# Antibody variants against a Katanobacteria ATP synthase delta/epsilon domain protein

The target was the ATP synthase F1 complex delta/epsilon subunit N-terminal domain-containing protein from Katanobacteria.

Target sequence: MLNTIPKDIKLFLNMQSQDRVFHKGGVETVTGLNDKGEFDILPQHANFISLVRNYIIIDKGLKTEKKFAIAKGILRTTKNRVDIFLD

Starting antibody Fv, numbered sequentially along each chain: VH: QVQLVQSGAEVKKPGASVKVSCKASGYDFDGYEIHWVRQAPGQGLEWMGRISPLDGLTKYAPRLQDRVTMTRDTSTSTVYMELSSLRSEDTAVYYCARSTFPYDITGPNEFYWGQGTTVTVSS VL: DVVMTQSPLSLPVTLGQPASISCKSSQSVQDYFNFYLLNWFQQRPGQSPRRLIYKASDRDSGVPDRFSGSGSGTDFTLKISRVEAEDVGVYYCMQDLHDPATFGQGTRLEIK

Co-folded model of the target and the binder:
């Protein structure tokens, strides 16, 4: 499986609330904030789940950067997929 | 430049349906929400609902939710609003408007309106 | 639904004088981040609306600085420091925190 994946594989981000989708598609990075501080999710990251609060940054520092103010949510990664569920 | 170009004026009889189009250009169609707002003659503005072109998810004003349907065609960057079971009270100018997603703080918040579509419901 | 109540509904103003329009919401339009999701729109005769102010006090792109917004809690104000002939039209406040988004009744500004 991994030997057949292109080396430039992006993350797939799905970020949504109960009634609205904020992002759905490929991204380079996802940055969130939890009780231990700011953290970055890169492609081919290990499985990870975290609470997130205050903000989410997509493609931090890149031309395609997006920033969202959020109250709180849950971030989950599985390989190259990031799901963010906002309250 | 950002443009929202709406379909032309419509004259309908009570009980019919109307479908108004809103063709978007000059920006990333999937990156913004489209709202529909109407204005009866001499009256104020009434929010009808919104659609996210990204996945087609909609939210409708409760007063209209049983009569309104919003759809999009991503291949033509066009959204549609259909209102069924028309009554004379539905006579109005119908606007589409592009809005930044809520809480997107990347840059300036932006709101652009289409030119409006007059729908007249008469017998 | 959140009711947005504007006053006055009709506002005759002498050219060059200030104008002030009030908007009151039936419930808070303040979000978790302490932003007030309160907008002001201008509709000139025969034209589509145009947004002037968002987040209660931020001017939209290209809006002259004679327009300013303020307020907190449930009470908001749009001010025009010196009314010009081109300011004739109807002004609407709108909240977009609560679904459905709701508009005030409008305030008709006229030159007397």
């Amino acid at each position: 499986m991994l030997n057949t994946i292109p080396k430039d594989i992006k993350l797939f981000l799905n970020m949504q609330s109960q009634d609205r989708v904020f992002h759905k598609g490929g991204v380079e990075t996802v940055t969130g904030l939890n009780d231990k501080g700011e953290f970055d999710i890169l492609p081919q990251h290990a499985n990870f789940i975290s609470l997130v609060r205050n903000y989410i940054i997509i493609d931090k520092g890149l031309k395609t950067e997006k920033k969202f103010a959020i109250a709180k949510g849950i971030l989950r990664t599985t390989k190259n997929r990031v799901d963010i569920f906002l309250d | 430049q950002v443009q929202l170009v709406q379909s032309g004026a419509e004259v309908k009889k009570p009980g019919a349906s109307v479908k108004v189009s809103c063709k978007a250009s000059g920006y990333d169609f999937d990156g913004y929400e489209i709202h529909w707002v109407r204005q009866a003659p001499g009256q104020g503005l009434e929010w009808m609902g919104r659609i996210s072109p990204l996945d087609g998810l909609t939210k409708y004003a409760p007063r209209l939710q049983d009569r309104v349907t919003m759809t999009r065609d991503t291949s033509t960057s066009t959204v549609y609003m259909e209102l069924s079971s028309l009554r004379s009270e539905d006579t109005a100018v119908y606007y589409c408007a592009r809005s930044t997603f809520p809480y997107d703080i990347t840059g300036p918040n932006e709101f652009y309106w289409g030119q409006g579509t007059t729908v007249t419901v008469s017998s | 639904d959140v009711v947005m109540t504007q006053s006055p509904l009709s506002l005759p103003v002498t050219l060059g004088q200030p104008a002030s329009i009030s908007c009151k919401s039936s419930q808070s339009v303040q979000d978790y981040f302490n932003f007030y999701l309160l907008n002001w729109f201008q509709q000139r005769p025969g034209q589509s609306p145009r947004r002037l102010i968002y987040k209660a006090s931020d001017r939209d792109s290209g809006v002259p600085d004679r327009f300013s917004g303020s307020g907190s809690g449930t009470d908001f104000t749009l001010k025009i420091s010196r009314v010009e002939a081109e300011d004739v039209g109807v002004y609407y406040c709108m909240q977009d925190l609560h679904d459905p988004a709701t508009f005030g009744q409008g305030t008709r500004l006229e030159i007397k």

All structures and binding changes described here were computed predictions, not experimental observations.

## Heavy Arg50 to Asp and heavy Leu57 to Ile

Heavy Arg50 formed a salt bridge with target Asp19 and lay against target Arg20, while heavy Leu57 also touched Asp19. Under the edits to Asp and Ile, the predicted interface became far weaker. No reliable pose emerged, but an acid facing Asp19 may have turned attraction into repulsion.

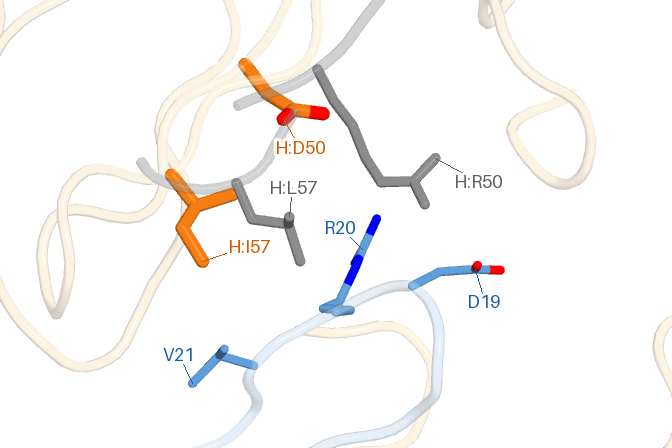
Heavy Arg50 to Asp and Leu57 to Ile near target Asp19, Arg20 and Val21, with old side chains gray, new ones orange and target residues blue. Only one of the repeated predictions is pictured each time, with dashes for its possible hydrogen bonds; some don't hold up in repeat predictions, and the text doesn't count them.

## Heavy Asp104 to Leu and light Phe33 to Val

Heavy Asp104 rested on target Phe68, and light Phe33 on target Asn54, Ala69 and Ile70. Replacing them with Leu and Val was a predicted downgrade to binding. The complex could not be modelled confidently, leaving the cause unclear.

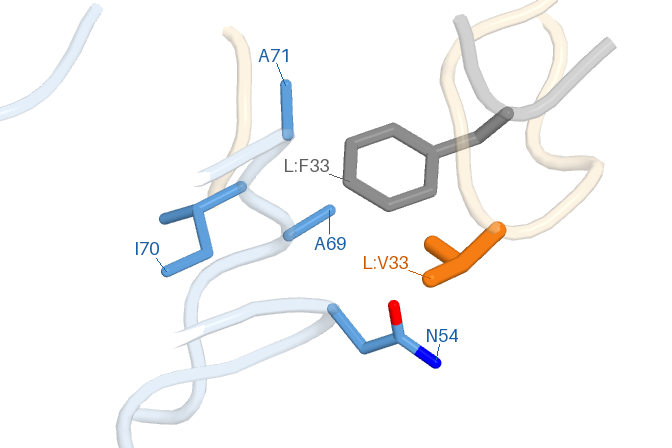
Light Phe33 to Val beside target Asn54, Ala69, Ile70 and Ala71.

## Light Asp99 to Ser

Light Asp99, in CDR-L3, sat near the like charge of target Asp19. The Ser variant was classified as roughly neutral for predicted affinity and was not kept. Ser99 made no lasting contact, and light Phe33 left target Asn54. Removing this repulsion apparently offered little by itself.

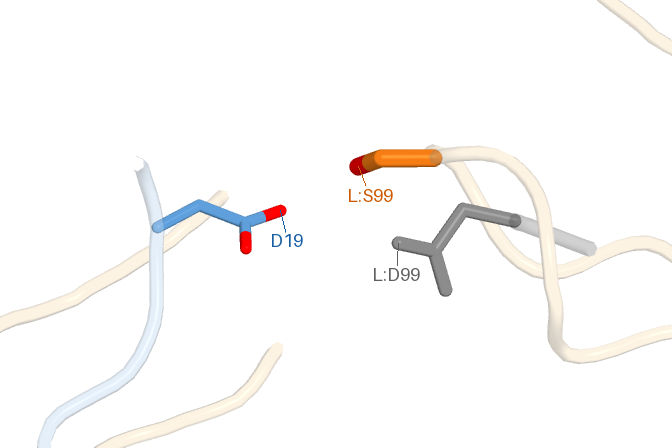
Light Asp99 to Ser near target Asp19.

## Heavy Arg50 to Lys and heavy Pro102 to Tyr

Lys replaced heavy Arg50, the partner of target Asp19, and Tyr replaced heavy Pro102, which touched target Arg20 and Phe22. Predicted binding placed this variant far below the starting design. Its pose was uncertain. Lys may have lacked the hydrogen-bonding geometry of Arg, or Tyr may have crowded CDR-H3.

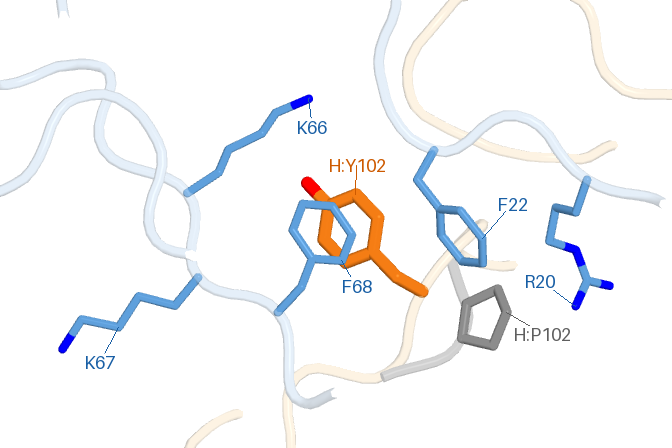
Heavy Pro102 to Tyr, laid onto the earlier design's pose, near target Arg20, Phe22 and Phe68.

## Heavy Phe101 to Tyr and light Phe33 to Pro

Heavy Phe101 grazed target Val21, Phe22 and Phe68, while light Phe33 covered target Asn54, Ala69 and Ile70. With Tyr and Pro in their places, the modelled interface was about as strong as before, and the starting design stayed.

Tyr101 remained a marginal contact and Pro33 held none. Heavy Asp104 and light Asp96 gained salt bridges to target Lys66 and Arg20, respectively, perhaps offsetting the lost packing.

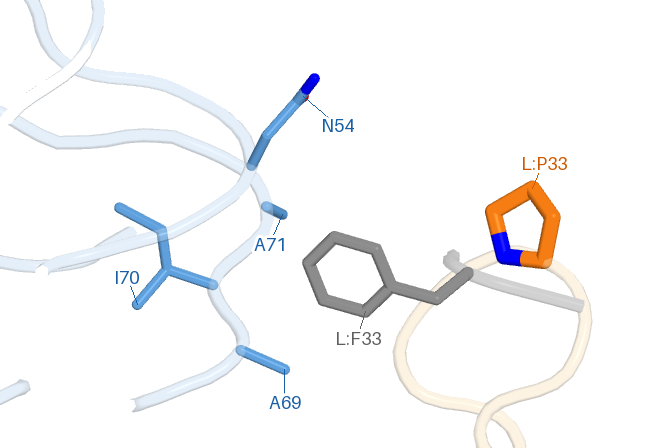
Light Phe33 to Pro beside target Asn54, Ala69, Ile70 and Ala71.

## Light Asp31 to Leu

Light Asp31, in CDR-L1, had no stable contact with the target. Changing it to Leu was a large upgrade to predicted binding, and this became the best design so far.

Leu31 settled against target Ala69, Ile70 and Ala71, a nonpolar stretch of strand that probably suited a hydrocarbon better than a carboxylate, which is costly to strip of water. Heavy Phe101 and Tyr103 also gained packing against target Arg20, although heavy Leu54 left target His23 and Lys24.

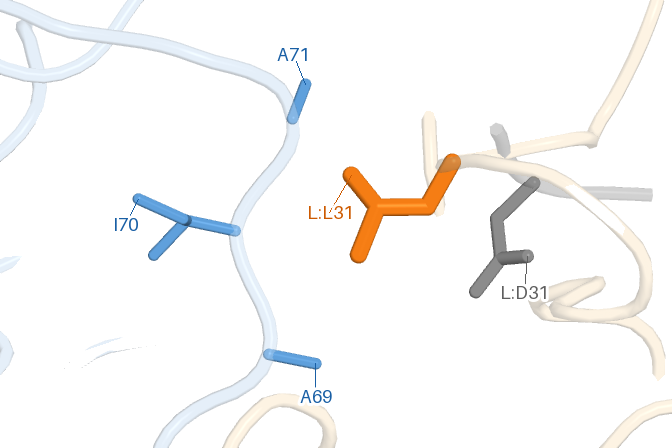
Light Asp31 to Leu beside target Ala69, Ile70 and Ala71.

## Heavy Tyr103 to Lys and light Tyr32 to Met

Heavy Tyr103 lay against target Arg20 and Phe22 and shared a backbone hydrogen bond with target Ala69. Light Tyr32 touched target Asn54 and Ala69. The Lys and Met variant was predicted to be strongly affinity-reducing.

Lys103 kept the backbone bond and Phe22 but lost Arg20, and Met32 only brushed the target. Heavy Asp104 lost the salt bridge it now made with target Lys66. A positive side chain may have been a poor substitute for a ring beside Arg20.

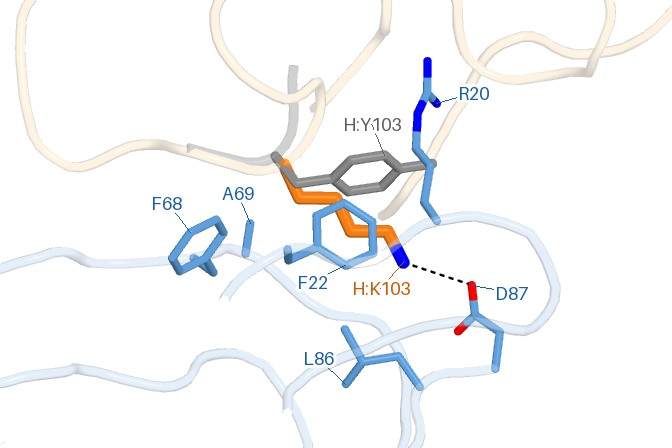
Heavy Tyr103 to Lys among target Arg20, Phe22, Phe68 and Ala69.

## Heavy Pro102 to Trp and light Leu31 to Arg

Heavy Pro102 now only skimmed target Arg20, while light Leu31 covered target Ala69 through Ala71. With Trp and Arg there, computed binding fell far below the best design so far. No dependable pose was found. Bulk in CDR-H3 or charge on the nonpolar strand could each have contributed.

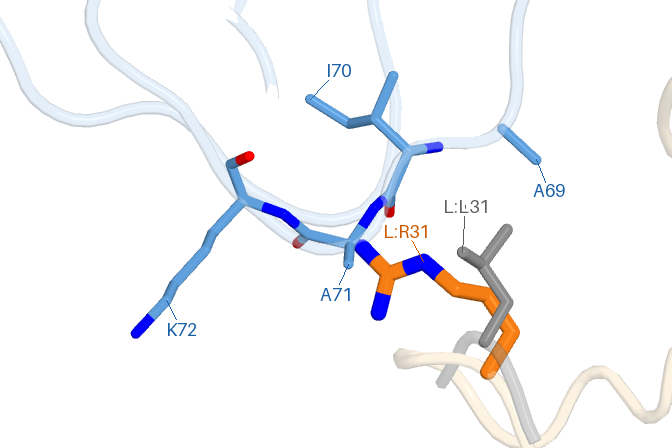
Light Leu31 to Arg, laid onto the earlier design's pose, near target Ala69, Ile70, Ala71 and Lys72.

## Heavy Thr106 to Glu and light Leu31 to Trp

Heavy Thr106 touched target Lys66 and hydrogen-bonded to the backbone of target Lys67. Light Leu31 lay along target Ala69 through Ala71. Under the edits to Glu and Trp, the predicted interface became much weaker.

Trp31 kept those contacts and added a hydrogen bond to the Ala69 backbone. Glu106 lost the threonine's contacts and approached the like charge of target Glu65, while heavy Asp104 let go of target Lys66 and Phe68. This suggested Glu106 as the likelier cause, though it was not tested alone.

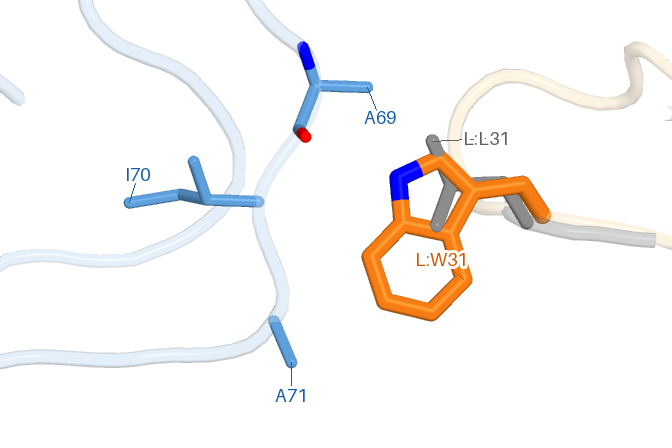
Light Leu31 to Trp near target Ala69, Ile70 and Ala71, with the old binder laid onto the new pose.

## Heavy Ser52 to Asp and light Asp99 to Ser

Heavy Ser52 had no persistent target contact, and light Asp99 still sat near target Asp19. The edits to Asp and Ser amounted to a predicted upgrade, and both were carried forward.

Asp52 grazed target Val21, and Ser99 grazed Asp19. Heavy Arg50 regained its salt bridge to Asp19, which heavy Lys59 had held in the preceding best design, and light Asp96 gained a backbone hydrogen bond to target Arg20. The charges may have been better arranged, but since Ser99 alone had been neutral in the starting design, neither edit could take sole credit.

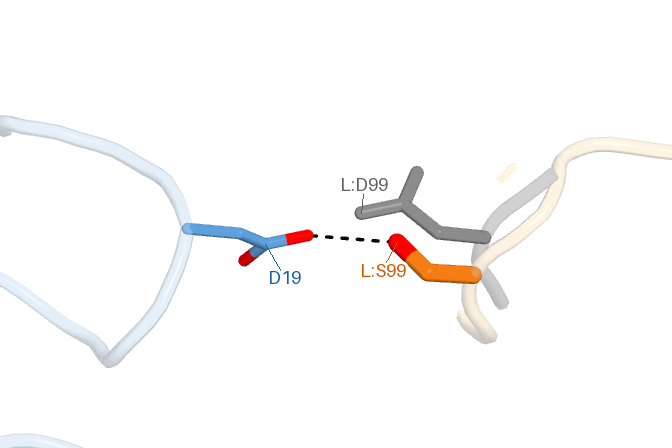
Light Asp99 to Ser beside target Asp19.

## Heavy Asp52 to Asn and light Tyr32 to Pro

Heavy Asp52 scarcely reached target Val21, while light Tyr32 rested on target Asn54 and Ala69. The prediction classed the Asn and Pro variant as affinity-reducing. Asn52 stayed peripheral, Pro32 touched target Asn54 and Ala71, and light Leu31 lost target Ile70. Proline may have bent CDR-L1 into a poorer fit.

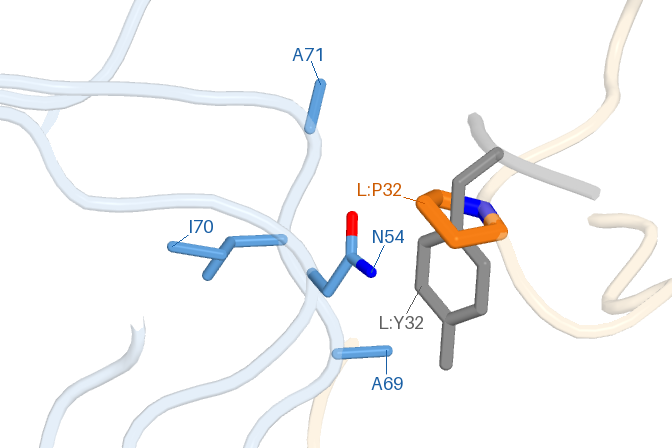
Light Tyr32 to Pro near target Asn54, Ala69, Ile70 and Ala71.

## Heavy Asp104 to Thr

Heavy Asp104 formed a salt bridge with target Lys66 and leaned on target Phe68. The single edit to Thr put predicted binding far below the best design so far.

Thr104 made only glancing contacts. Heavy Phe101 lost target Phe68, and heavy Tyr103 lost target Arg20 and Phe22. New contacts from heavy Asp55 and Pro102 did not compensate. Asp104 probably both paired with the lysine and helped position the neighbouring rings.

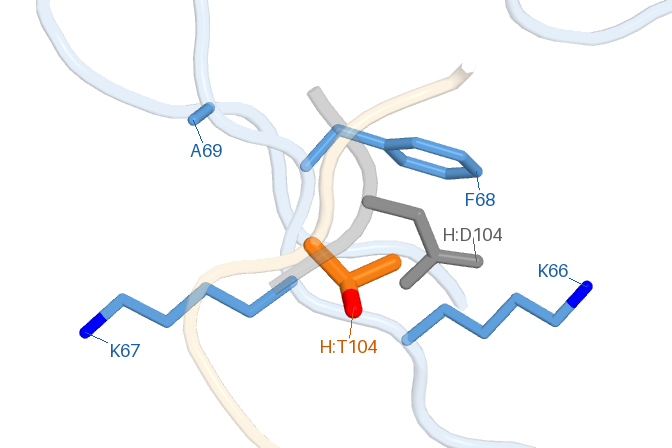
Heavy Asp104 to Thr beside target Lys66, Lys67, Phe68 and Ala69.

## Heavy Asp104 to Asn and light Leu31 to Arg

Asn replaced heavy Asp104, the partner of target Lys66, and Arg replaced light Leu31 on target Ala69 through Ala71. The interface was predicted to become far weaker. Without a trustworthy pose, the lost acid and the charge beside the nonpolar strand both remained plausible causes.

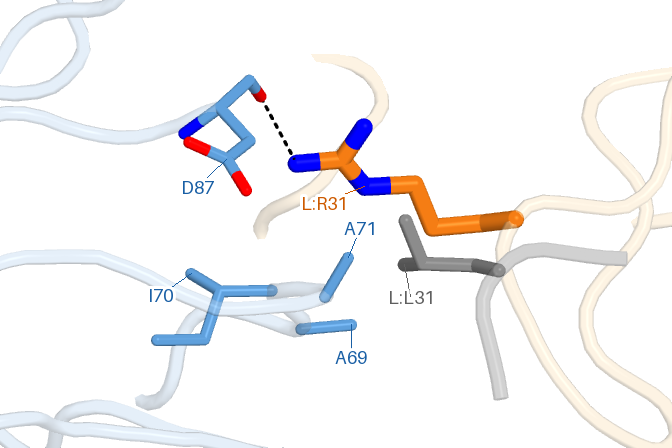
Light Leu31 to Arg near target Ala69, Ile70, Ala71 and Asp87.

## Heavy Arg50 to Trp and heavy Phe101 to Leu

Heavy Arg50 paired with target Asp19, and heavy Phe101 nestled among target Arg20, Phe22 and Phe68. Changing them to Trp and Leu was a large downgrade to computed binding. The pose was unresolved, but Trp could not form the salt bridge, and Leu may have filled the aromatic site less well.

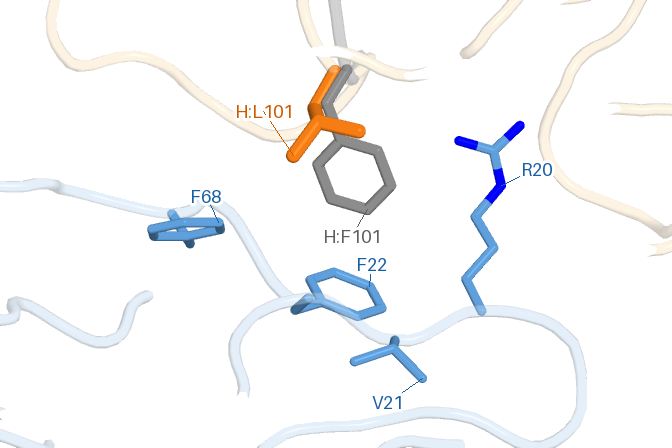
Heavy Phe101 to Leu among target Arg20, Val21, Phe22 and Phe68.

## Light Tyr32 to Leu and light Phe33 to Pro

Light Tyr32 touched target Asn54 and Ala69, whereas light Phe33 no longer held a steady contact. With Leu and Pro, predicted binding rose above the best design so far, and both edits were kept.

Leu32 lay against target Asn54 and Ile70, Pro33 stayed clear of the target, and heavy Asp55 gained a salt bridge to target Lys24. Leucine may have suited the nonpolar Ile70 while proline stiffened the loop, but their effects were not separated.

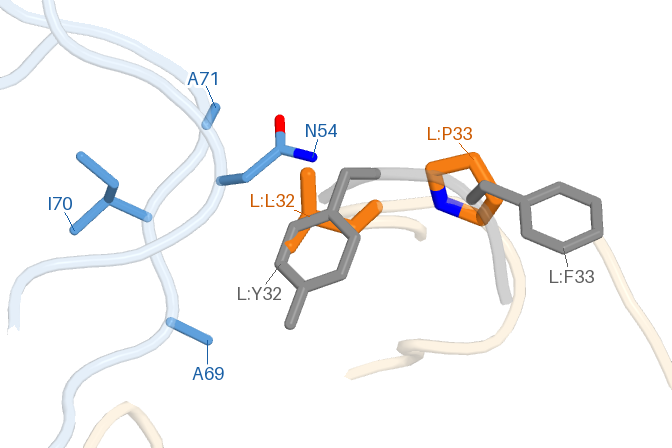
Light Tyr32 to Leu and Phe33 to Pro beside target Asn54, Ala69, Ile70 and Ala71.

## The final design and what the predictions favored

The best design overall carried heavy Ser52 to Asp with light Asp31 to Leu, Tyr32 to Leu, Phe33 to Pro and Asp99 to Ser. Its predicted binding was far better than the start's, and its interface was modelled with confidence.

Final sequence: VH: QVQLVQSGAEVKKPGASVKVSCKASGYDFDGYEIHWVRQAPGQGLEWMGRIDPLDGLTKYAPRLQDRVTMTRDTSTSTVYMELSSLRSEDTAVYYCARSTFPYDITGPNEFYWGQGTTVTVSS VL: DVVMTQSPLSLPVTLGQPASISCKSSQSVQLLPNFYLLNWFQQRPGQSPRRLIYKASDRDSGVPDRFSGSGSGTDFTLKISRVEAEDVGVYYCMQDLHSPATFGQGTRLEIK

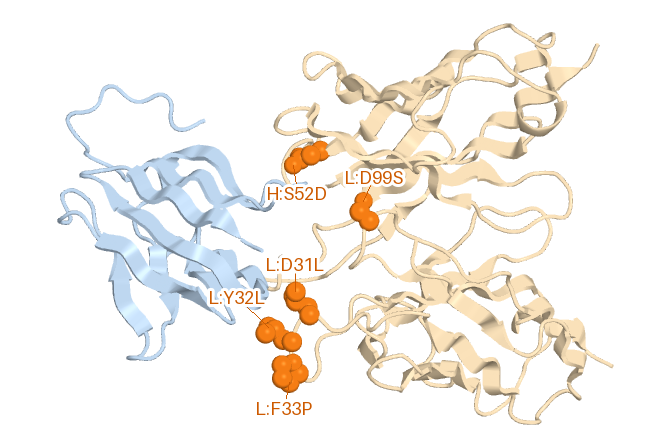
The whole final complex, with the target pale blue, the binder pale orange and side chains that differ from the start as orange spheres.

The predictions favored a CDR-H3 running along the target strand, with heavy Tyr103, Ile105 and Thr106 hydrogen-bonded to the backbone of target Lys67 and Ala69. They favored an acid at heavy 104 facing target Lys66 and a nonpolar leucine at light 31 on target Ala69 and Ala71, both supported by single edits.

Paired edits suggested keeping aromatic rings at heavy 101 and 103 around target Arg20 and Phe22, Arg at heavy 50 for target Asp19, and Leu at light 32. Heavy Glu33 and light Asp96, never edited, supplied salt bridges to target Arg20. With the same caution about paired edits, the predictions disfavored bulky rings at heavy 102, an acid at heavy 106, Arg at light 31 and Pro at light 32.